# Fitting a nanobody to a SWIB domain

The chemical problem at this site is that greasy and polar groups lie side by side. Helices present tryptophan, methionine and phenylalanines among threonines and arginines, while a neighbouring loop adds glutamine and lysine. A binder has to cover the hydrophobic surface without stripping water from polar groups for which it offers no partner.

The target is a SWIB domain-containing protein from Verrucomicrobiota, and the binder is a nanobody. However plausible they look, the structures and binding effects here are all computed, and none is measured.

Target sequence: MGEESSQTKTKRQPSAAFSKPVQPDEKLAAIIGHEPLPRTEITRKLWEYIRSHNLQDPAQKTFIKADDKLKEVFDGRDRVNMFEMTKLVFNHVSK

Starting nanobody: QVQLQESGGGLVQAGGSLRLSCAASGNIVSIYPMGWYRQAPGKEREFVAAIFSDGSTDYADSVKGRFTISRDNAKNTVYLQMNSLKPEDTAVYYCASDEPNYWGQGTQVTVSS

Here is the predicted structure of the unmutated complex.
Amino acid sequence: MGEESSQTKTKRQPSAAFSKPVQPDEKLAAIIGHEPLPRTEITRKLWEYIRSHNLQDPAQKTFIKADDKLKEVFDGRDRVNMFEMTKLVFNHVSK
Amino acid sequence: QVQLQESGGGLVQAGGSLRLSCAASGNIVSIYPMGWYRQAPGKEREFVAAIFSDGSTDYADSVKGRFTISRDNAKNTVYLQMNSLKPEDTAVYYCASDEPNYWGQGTQVTVSS
């Protein structure tokens, strides 16, 4: 059992468990879609949504101001630090 | 699993400079927000600087104009150039990534007066 060892000398790839697709729930899917995705892709799509909807707080860009959809994922919070956001988001996936 | 490894800390006199490096074990630096945080003894960890996937940056007010975050996407490495260091900059400096919530083990910076 040594799959990703074969294609690479690149140490940048996530582990197989980390790459396994997870299923967004309804609240998260409203933002990133219903397709099961690896955690890295969920985070990438989340930041695309944040940037395209201008959701970073201009006073401190590490804080995210929730729109209506993102507020559902944030358990009703209007503004969270990006690391707390990541913890909240991954409460909205299932294996 | 991604790992973050800080280096470049040390002892420096006030007014001096240090450059911290944070090497990531995976291809994450160009994709996810990367940042530096610090924790002084007896204090909570505080934000220092961040660089986002589009290259934009943000800084804590206390370091603005003195510190510069940058990255080398080909080397998967983030840097913090710290100039005009003050004793209040003394802390353990942590590299962090928003993919998802990874932290390094920290590197000590001590600024003597």

Numbering runs sequentially along each chain and follows no antibody scheme. In the starting model, CDR1 lies against the target's Thr40, Thr43, Trp47 and Met82, and CDR2 reaches from that tryptophan to the loop spanning Gln60 to Thr62. CDR3 meets the target's Phe18, Thr40, Trp47 and Thr86, and shares Phe83 with the nanobody's framework.

## The Lys61 loop and the Trp47 patch

The first variant changes the nanobody's aspartate 58 to proline and is expected to reduce affinity sharply. Asp58, in CDR2, rests against the target's Gln60 and Lys61 and forms a hydrogen bond with the Lys61 backbone. With proline, the model finds no reliable binding arrangement. Proline has no polar side chain and restricts the backbone, and either property could be responsible.

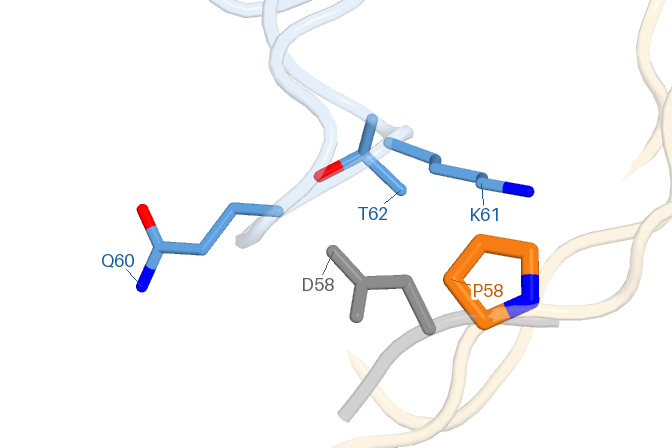
Aspartate 58 to proline, with the old side chain in gray, the new one in orange, and the target's Gln60, Lys61 and Thr62 in blue. The close-ups each come from a single predicted structure, whose polar contacts are dashed; the discussion ignores those that don't recur across predictions.

Changing aspartate 58 to glutamate is expected to reduce affinity too, though less severely. Again the complex is too uncertain for its contacts to be read. Glutamate keeps the charge and adds a methylene, so a negative charge near the target's Lys61 seems insufficient by itself.

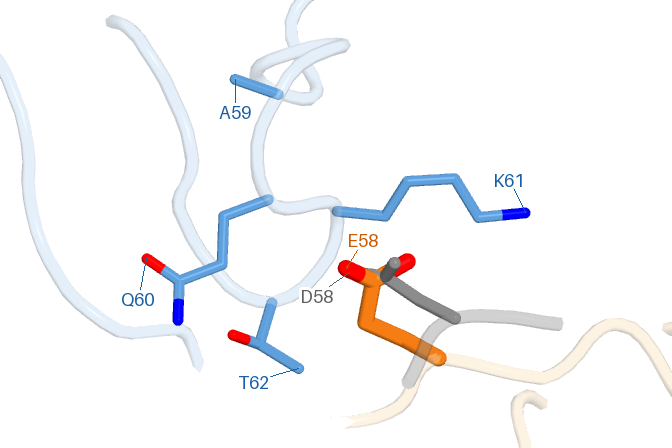
Aspartate 58 to glutamate, beside the target's Ala59, Gln60, Lys61 and Thr62.

In CDR1, mutating proline 33 to isoleucine brings an expected reduction in affinity. The proline ring sits against the target's Trp47 and Met82, whereas the isoleucine variant cannot be placed with confidence. Both residues are nonpolar, which suggests that proline contributes through its compact shape or its hold on the backbone. The starting sequence remains the working design.

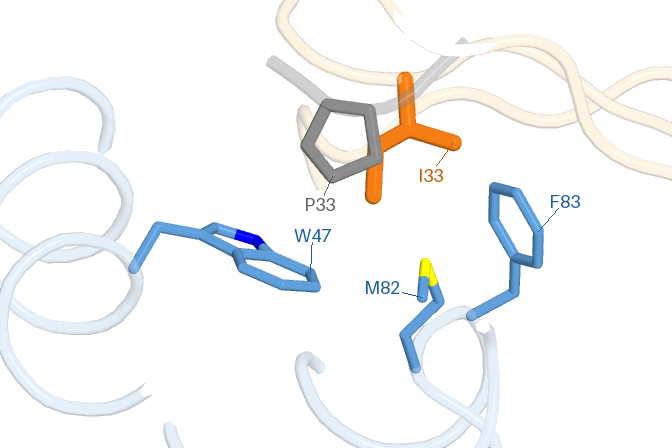
Proline 33 to isoleucine, with the target's Trp47, Met82 and Phe83.

## CDR3 on the helices, CDR2 on the loop

Replacing glutamate 99 of CDR3 with phenylalanine is expected to enhance affinity. Glutamate lies against the target's Phe18 and Thr40, and phenylalanine has the same neighbours. The likely gain is in the quality of the match, since an aromatic ring suits another ring and a threonine methyl, and costs far less to remove from water than a carboxylate. Phe99 joins the working design.

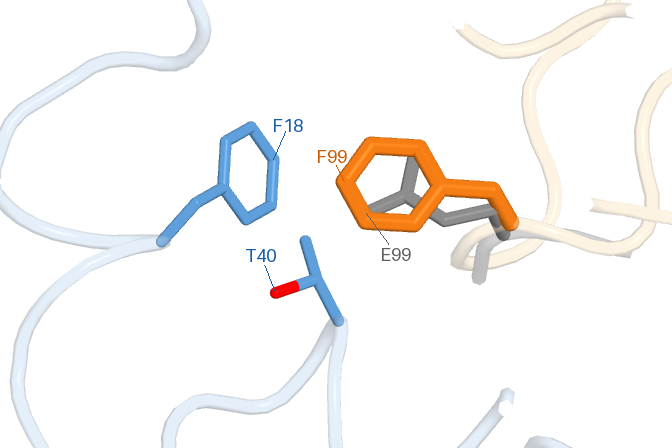
Glutamate 99 to phenylalanine, next to the target's Phe18 and Thr40.

On this new background, aspartate 58 to glutamate is once more expected to reduce affinity. This time the contacts can be read: the glutamate touches the target's Gln60 and Thr62, but gives up both the packing against Lys61 and the hydrogen bond to its backbone. The longer side chain probably overshoots a partner that aspartate reaches comfortably. Asp58 stays.

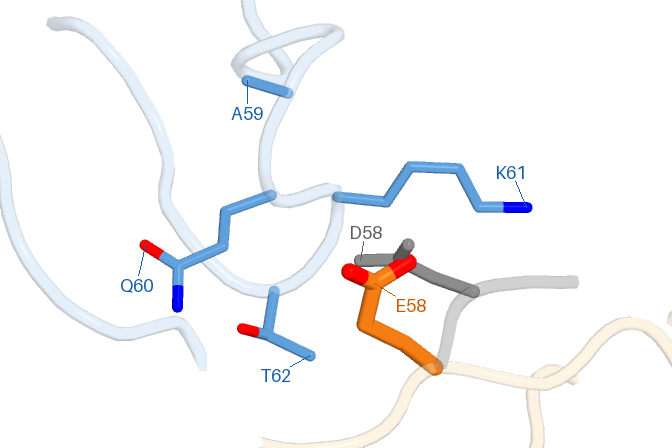
Aspartate 58 to glutamate in the nanobody carrying Phe99, with the target's loop from Ala59 to Thr62.

The next variant takes serine 97 to glycine in CDR3, and affinity is expected to be enhanced. Either residue only grazes the target's Phe83, so the local contacts do not explain the result. Nearby, the nanobody's Pro100 picks up the target's Thr86, while Phe99 loses touch with the target's Thr40. Glycine's backbone freedom may let the loop settle differently. Gly97 is carried forward.

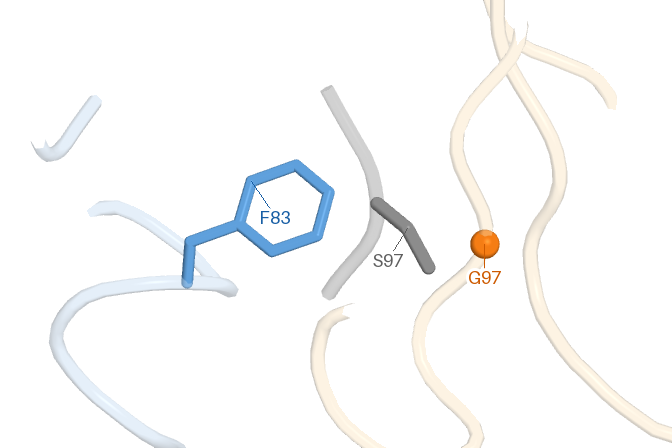
Serine 97 to glycine, near the target's Phe83.

Two CDR3 mutations then come together, aspartate 98 to asparagine and tyrosine 102 to isoleucine, and the pair is expected to enhance affinity. Asp98 hydrogen-bonds to the target's Trp47 and Thr86. Asn98 keeps the bond to Trp47, exchanges Thr86 for the backbone of Met82, and nestles against both Trp47 and Met82. The nanobody's Tyr102 leans on the target's Phe18, whereas Ile102 has no lasting partner. Phe99 also regains the target's Thr40.

A neutral amide can donate as well as accept hydrogen bonds and is easier to bury than a carboxylate, which makes Asn98 an attractive explanation. Neither mutation is made alone, however, so the credit belongs to the pair, and both enter the working design.

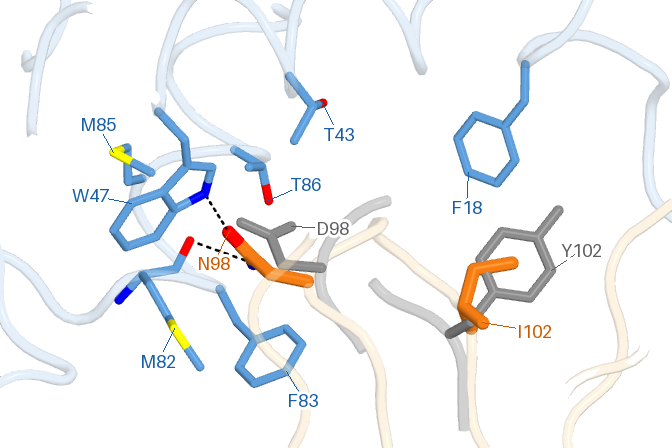
Aspartate 98 to asparagine and tyrosine 102 to isoleucine, among target residues including Phe18, Trp47, Met82 and Thr86.

## CDR1 and CDR2 along the Trp47 helix

Combining phenylalanine 52 to tyrosine with proline 100 to glutamine is expected to reduce affinity greatly. In CDR2, Phe52 bridges the target's Trp47, Lys61 and Thr62, but tyrosine retains only Trp47. In CDR3, Pro100 covers the target's Phe18, Thr86 and Phe90, but glutamine retains only Phe18. The nanobody's Asp58, Asn98 and Phe99 also lose their packing against the target's Gln60, Trp47 and Thr40, respectively. The added hydroxyl may crowd the target's loop, or a flexible amide may serve the aromatic patch poorly; this variant cannot separate the two.

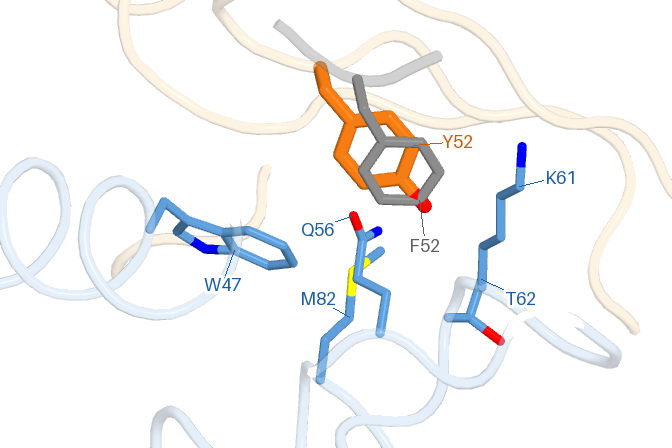
Phenylalanine 52 to tyrosine, with the target's Trp47, Gln56, Lys61, Thr62 and Met82.

For tyrosine 32 to arginine in CDR1, the expectation is a large reduction in affinity. In the working design, Tyr32 hydrogen-bonds to the backbone of the target's Thr40 and lies along Thr43 and Arg44. Arginine merely brushes Thr40 and Thr43. Elsewhere, the nanobody's Ile31, Asp58 and Pro100 part from the target's Arg44, Gln60 and Thr86, respectively. Losing the ring and its hydroxyl is the probable cause, perhaps aggravated by a positive charge near Arg44.

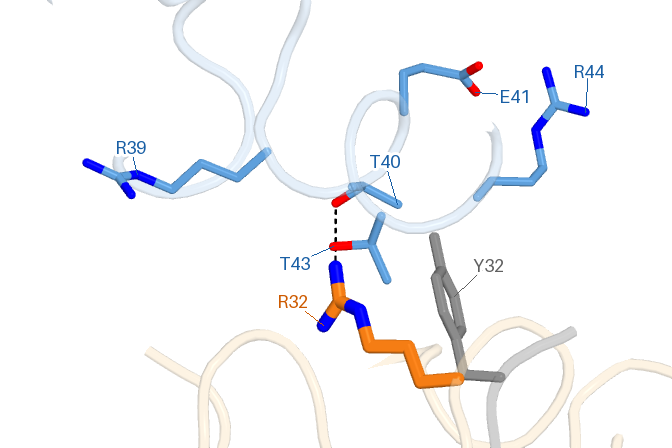
Tyrosine 32 to arginine, alongside the target's Arg39, Thr40, Glu41, Thr43 and Arg44.

Mutating tyrosine 32 to threonine is also expected to reduce affinity steeply. Threonine has a hydroxyl, but it makes no bond to the target's Thr40 and scarcely reaches Thr43. Packing is lost between the nanobody's Ile31, Asn98 and Pro100 and the target's Arg44, Trp47 and Thr86, respectively. Since a neutral residue also fares badly, charge repulsion cannot be the whole story. The position appears to need a broad ring that holds its hydroxyl well out from the backbone.

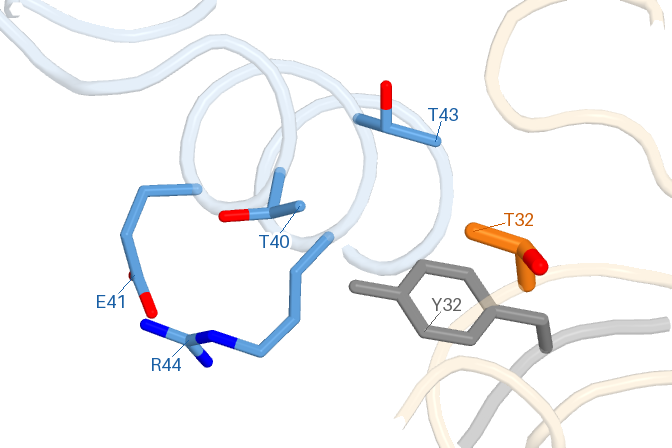
Tyrosine 32 to threonine, with the target's Thr40, Glu41, Thr43 and Arg44.

A CDR1 variant carrying isoleucine 31 to glutamine and proline 33 to tryptophan is expected to have much reduced affinity. Ile31 rests on the target's Arg44, while glutamine finds no stable contact. Trp33 keeps proline's partners, the target's Trp47 and Met82, and adds Phe83, but the nanobody shifts.

Its Tyr32 abandons the Thr40 hydrogen bond and Thr43 for the target's Trp47, its Phe52 slides from that tryptophan to Met82, and its Ser56 gains a hydrogen bond to the target's Lys61. The bulky indole plausibly levers the interface out of register, although the glutamine may contribute. The new contacts apparently do not repay those displaced.

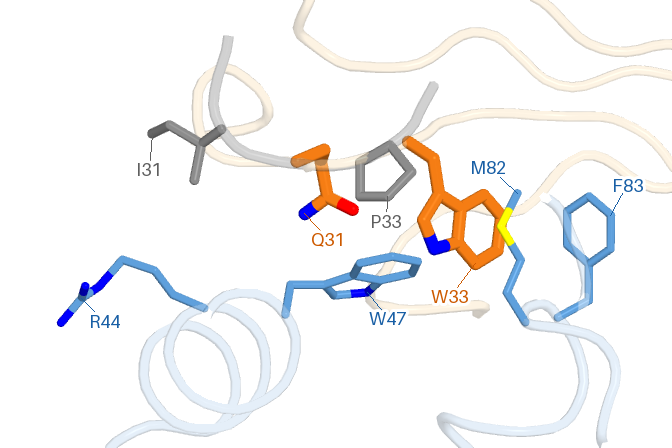
Isoleucine 31 to glutamine and proline 33 to tryptophan, with the target's Arg44, Trp47, Met82 and Phe83.

In CDR2, aspartate 54 to tyrosine is expected to reduce affinity. Asp54 has no persistent contact with the target, whereas the tyrosine reaches Arg51. Meanwhile the nanobody's Pro100 loses the target's Phe18. That may be a poor exchange, or the aspartate may offer some longer-range attraction to this basic surface. The contacts alone do not settle it.

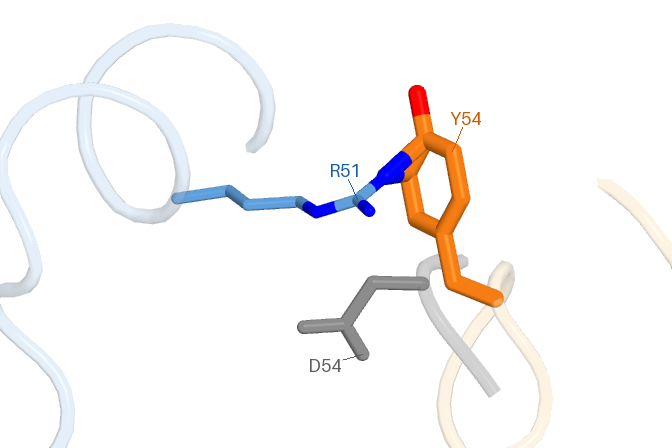
Aspartate 54 to tyrosine, near the target's Arg51.

With phenylalanine 52 to histidine, affinity is expected to be strongly reduced. The phenyl ring spans the target's Trp47, Lys61 and Thr62, and the histidine variant yields no dependable complex to compare with it. Imidazole is smaller and more polar, so aromatic character alone is probably not enough here.

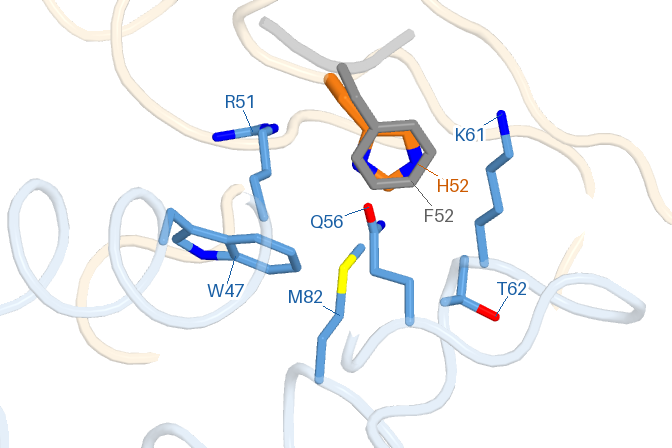
Phenylalanine 52 to histidine, among target residues including Trp47, Lys61, Thr62 and Met82.

## Around Phe18 and Met82

Changing the nanobody's isoleucine 102 to asparagine is expected to leave affinity essentially unchanged. Neither side chain engages the target consistently, which fits this indifference to polarity. It also hints that isoleucine itself is not what matters in the earlier paired mutation, though removing the tyrosine still might. The working design keeps Ile102.

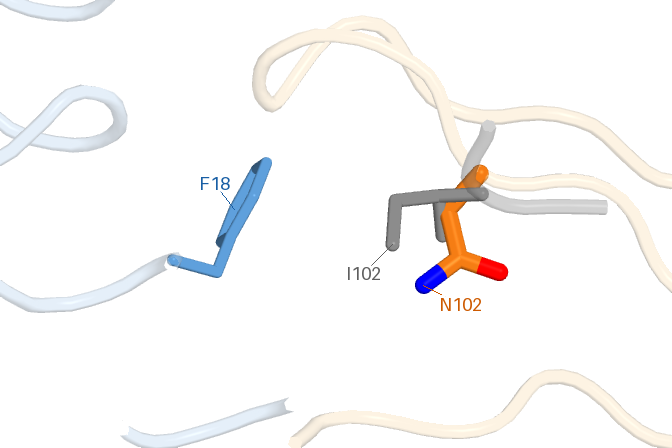
Isoleucine 102 to asparagine, with the target's Phe18.

Elsewhere in CDR3, asparagine 98 to threonine is expected to reduce affinity. The hydrogen bonds to the target's Trp47 and the Met82 backbone disappear. Threonine instead touches Met82 and Phe83 and bonds to Thr86 through its own backbone. The nanobody moves, bringing Phe99 against the target's Phe18, Arg39 and Phe90, while Ile31 and Tyr32 leave the target's Arg44 and Asp58 leaves its Gln60. A short, branched side chain seems unable to reproduce the amide's bridge.

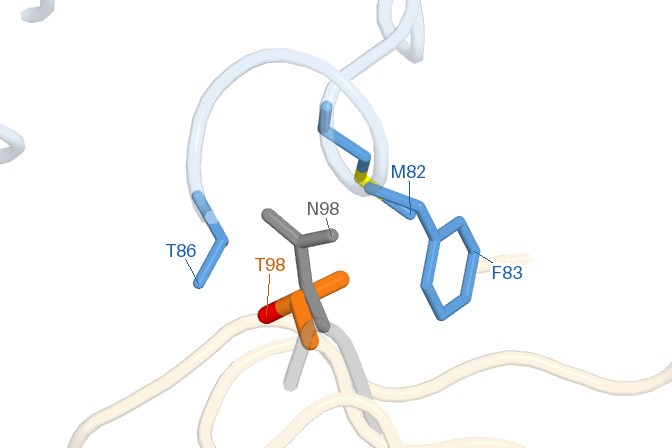
Asparagine 98 to threonine, with the old nanobody superposed on the new pose beside the target's Met82, Phe83 and Thr86.

Taking phenylalanine 52 to leucine is expected to reduce affinity by a wide margin. Leucine touches only the target's Met82, in place of Trp47, Lys61 and Thr62. The nanobody's Asn98 trades packing against the target's Trp47 for Phe83, and its Ile31 and Tyr32 both lose Arg44. A new hydrogen bond from framework Tyr37 to the target's Asn81 does not compensate. Read alongside histidine, this suggests that the position needs size, flatness and hydrophobicity together.

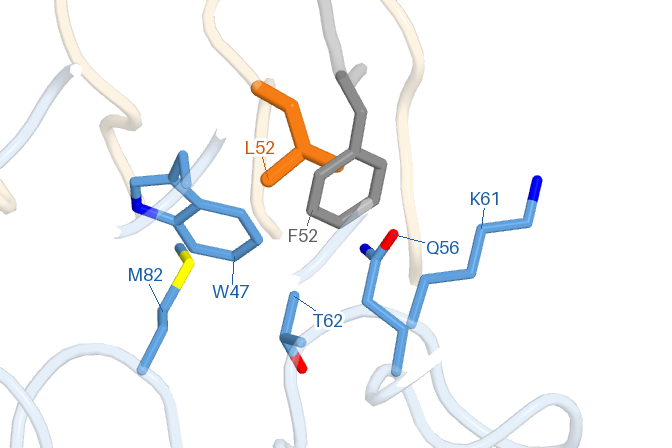
Phenylalanine 52 to leucine, with the target's Trp47, Gln56, Lys61, Thr62 and Met82.

## The whole interface

The best design carries serine 97 to glycine, aspartate 98 to asparagine, glutamate 99 to phenylalanine and tyrosine 102 to isoleucine, all in CDR3. Together they are expected to enhance affinity greatly over the starting nanobody, and the interface is modelled with confidence.

Final nanobody: QVQLQESGGGLVQAGGSLRLSCAASGNIVSIYPMGWYRQAPGKEREFVAAIFSDGSTDYADSVKGRFTISRDNAKNTVYLQMNSLKPEDTAVYYCAGNFPNIWGQGTQVTVSS

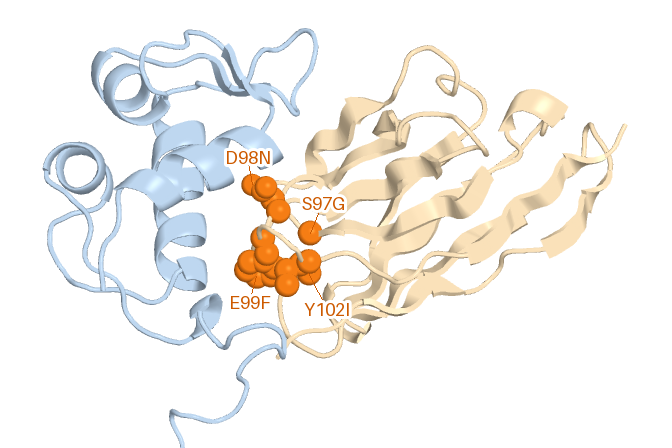
The final complex, with the target in pale blue, the nanobody in pale orange, and side chains that differ from the start as orange spheres.

The predictions favor a binder that surrounds the target's Trp47 with closely fitted side chains: a compact proline at 33, a plain phenyl ring at 52, and an amide at 98 that also reaches the target's Met82 backbone. Around this centre, they favor tyrosine at 32 and a short aspartate at 58, which bond to the target's backbone at Thr40 and Lys61, respectively.

In CDR3, the preference is for glycine at 97 and a hydrophobic ring in place of an acid at 99. Pro100, changed only as part of a pair, covers the target's Phe18, Thr86 and Phe90, while position 102 accepts isoleucine or asparagine. The nanobody's Tyr37, Ala96 and Trp103 gather around the target's Phe83, though no variant probes them.

The predictions argue against lengthening or rigidifying residue 58, replacing the rings at 32 and 52, or adding bulk at 33 or 54. They give little reason to pursue an extra contact at the expense of the packing and hydrogen bonds already in place.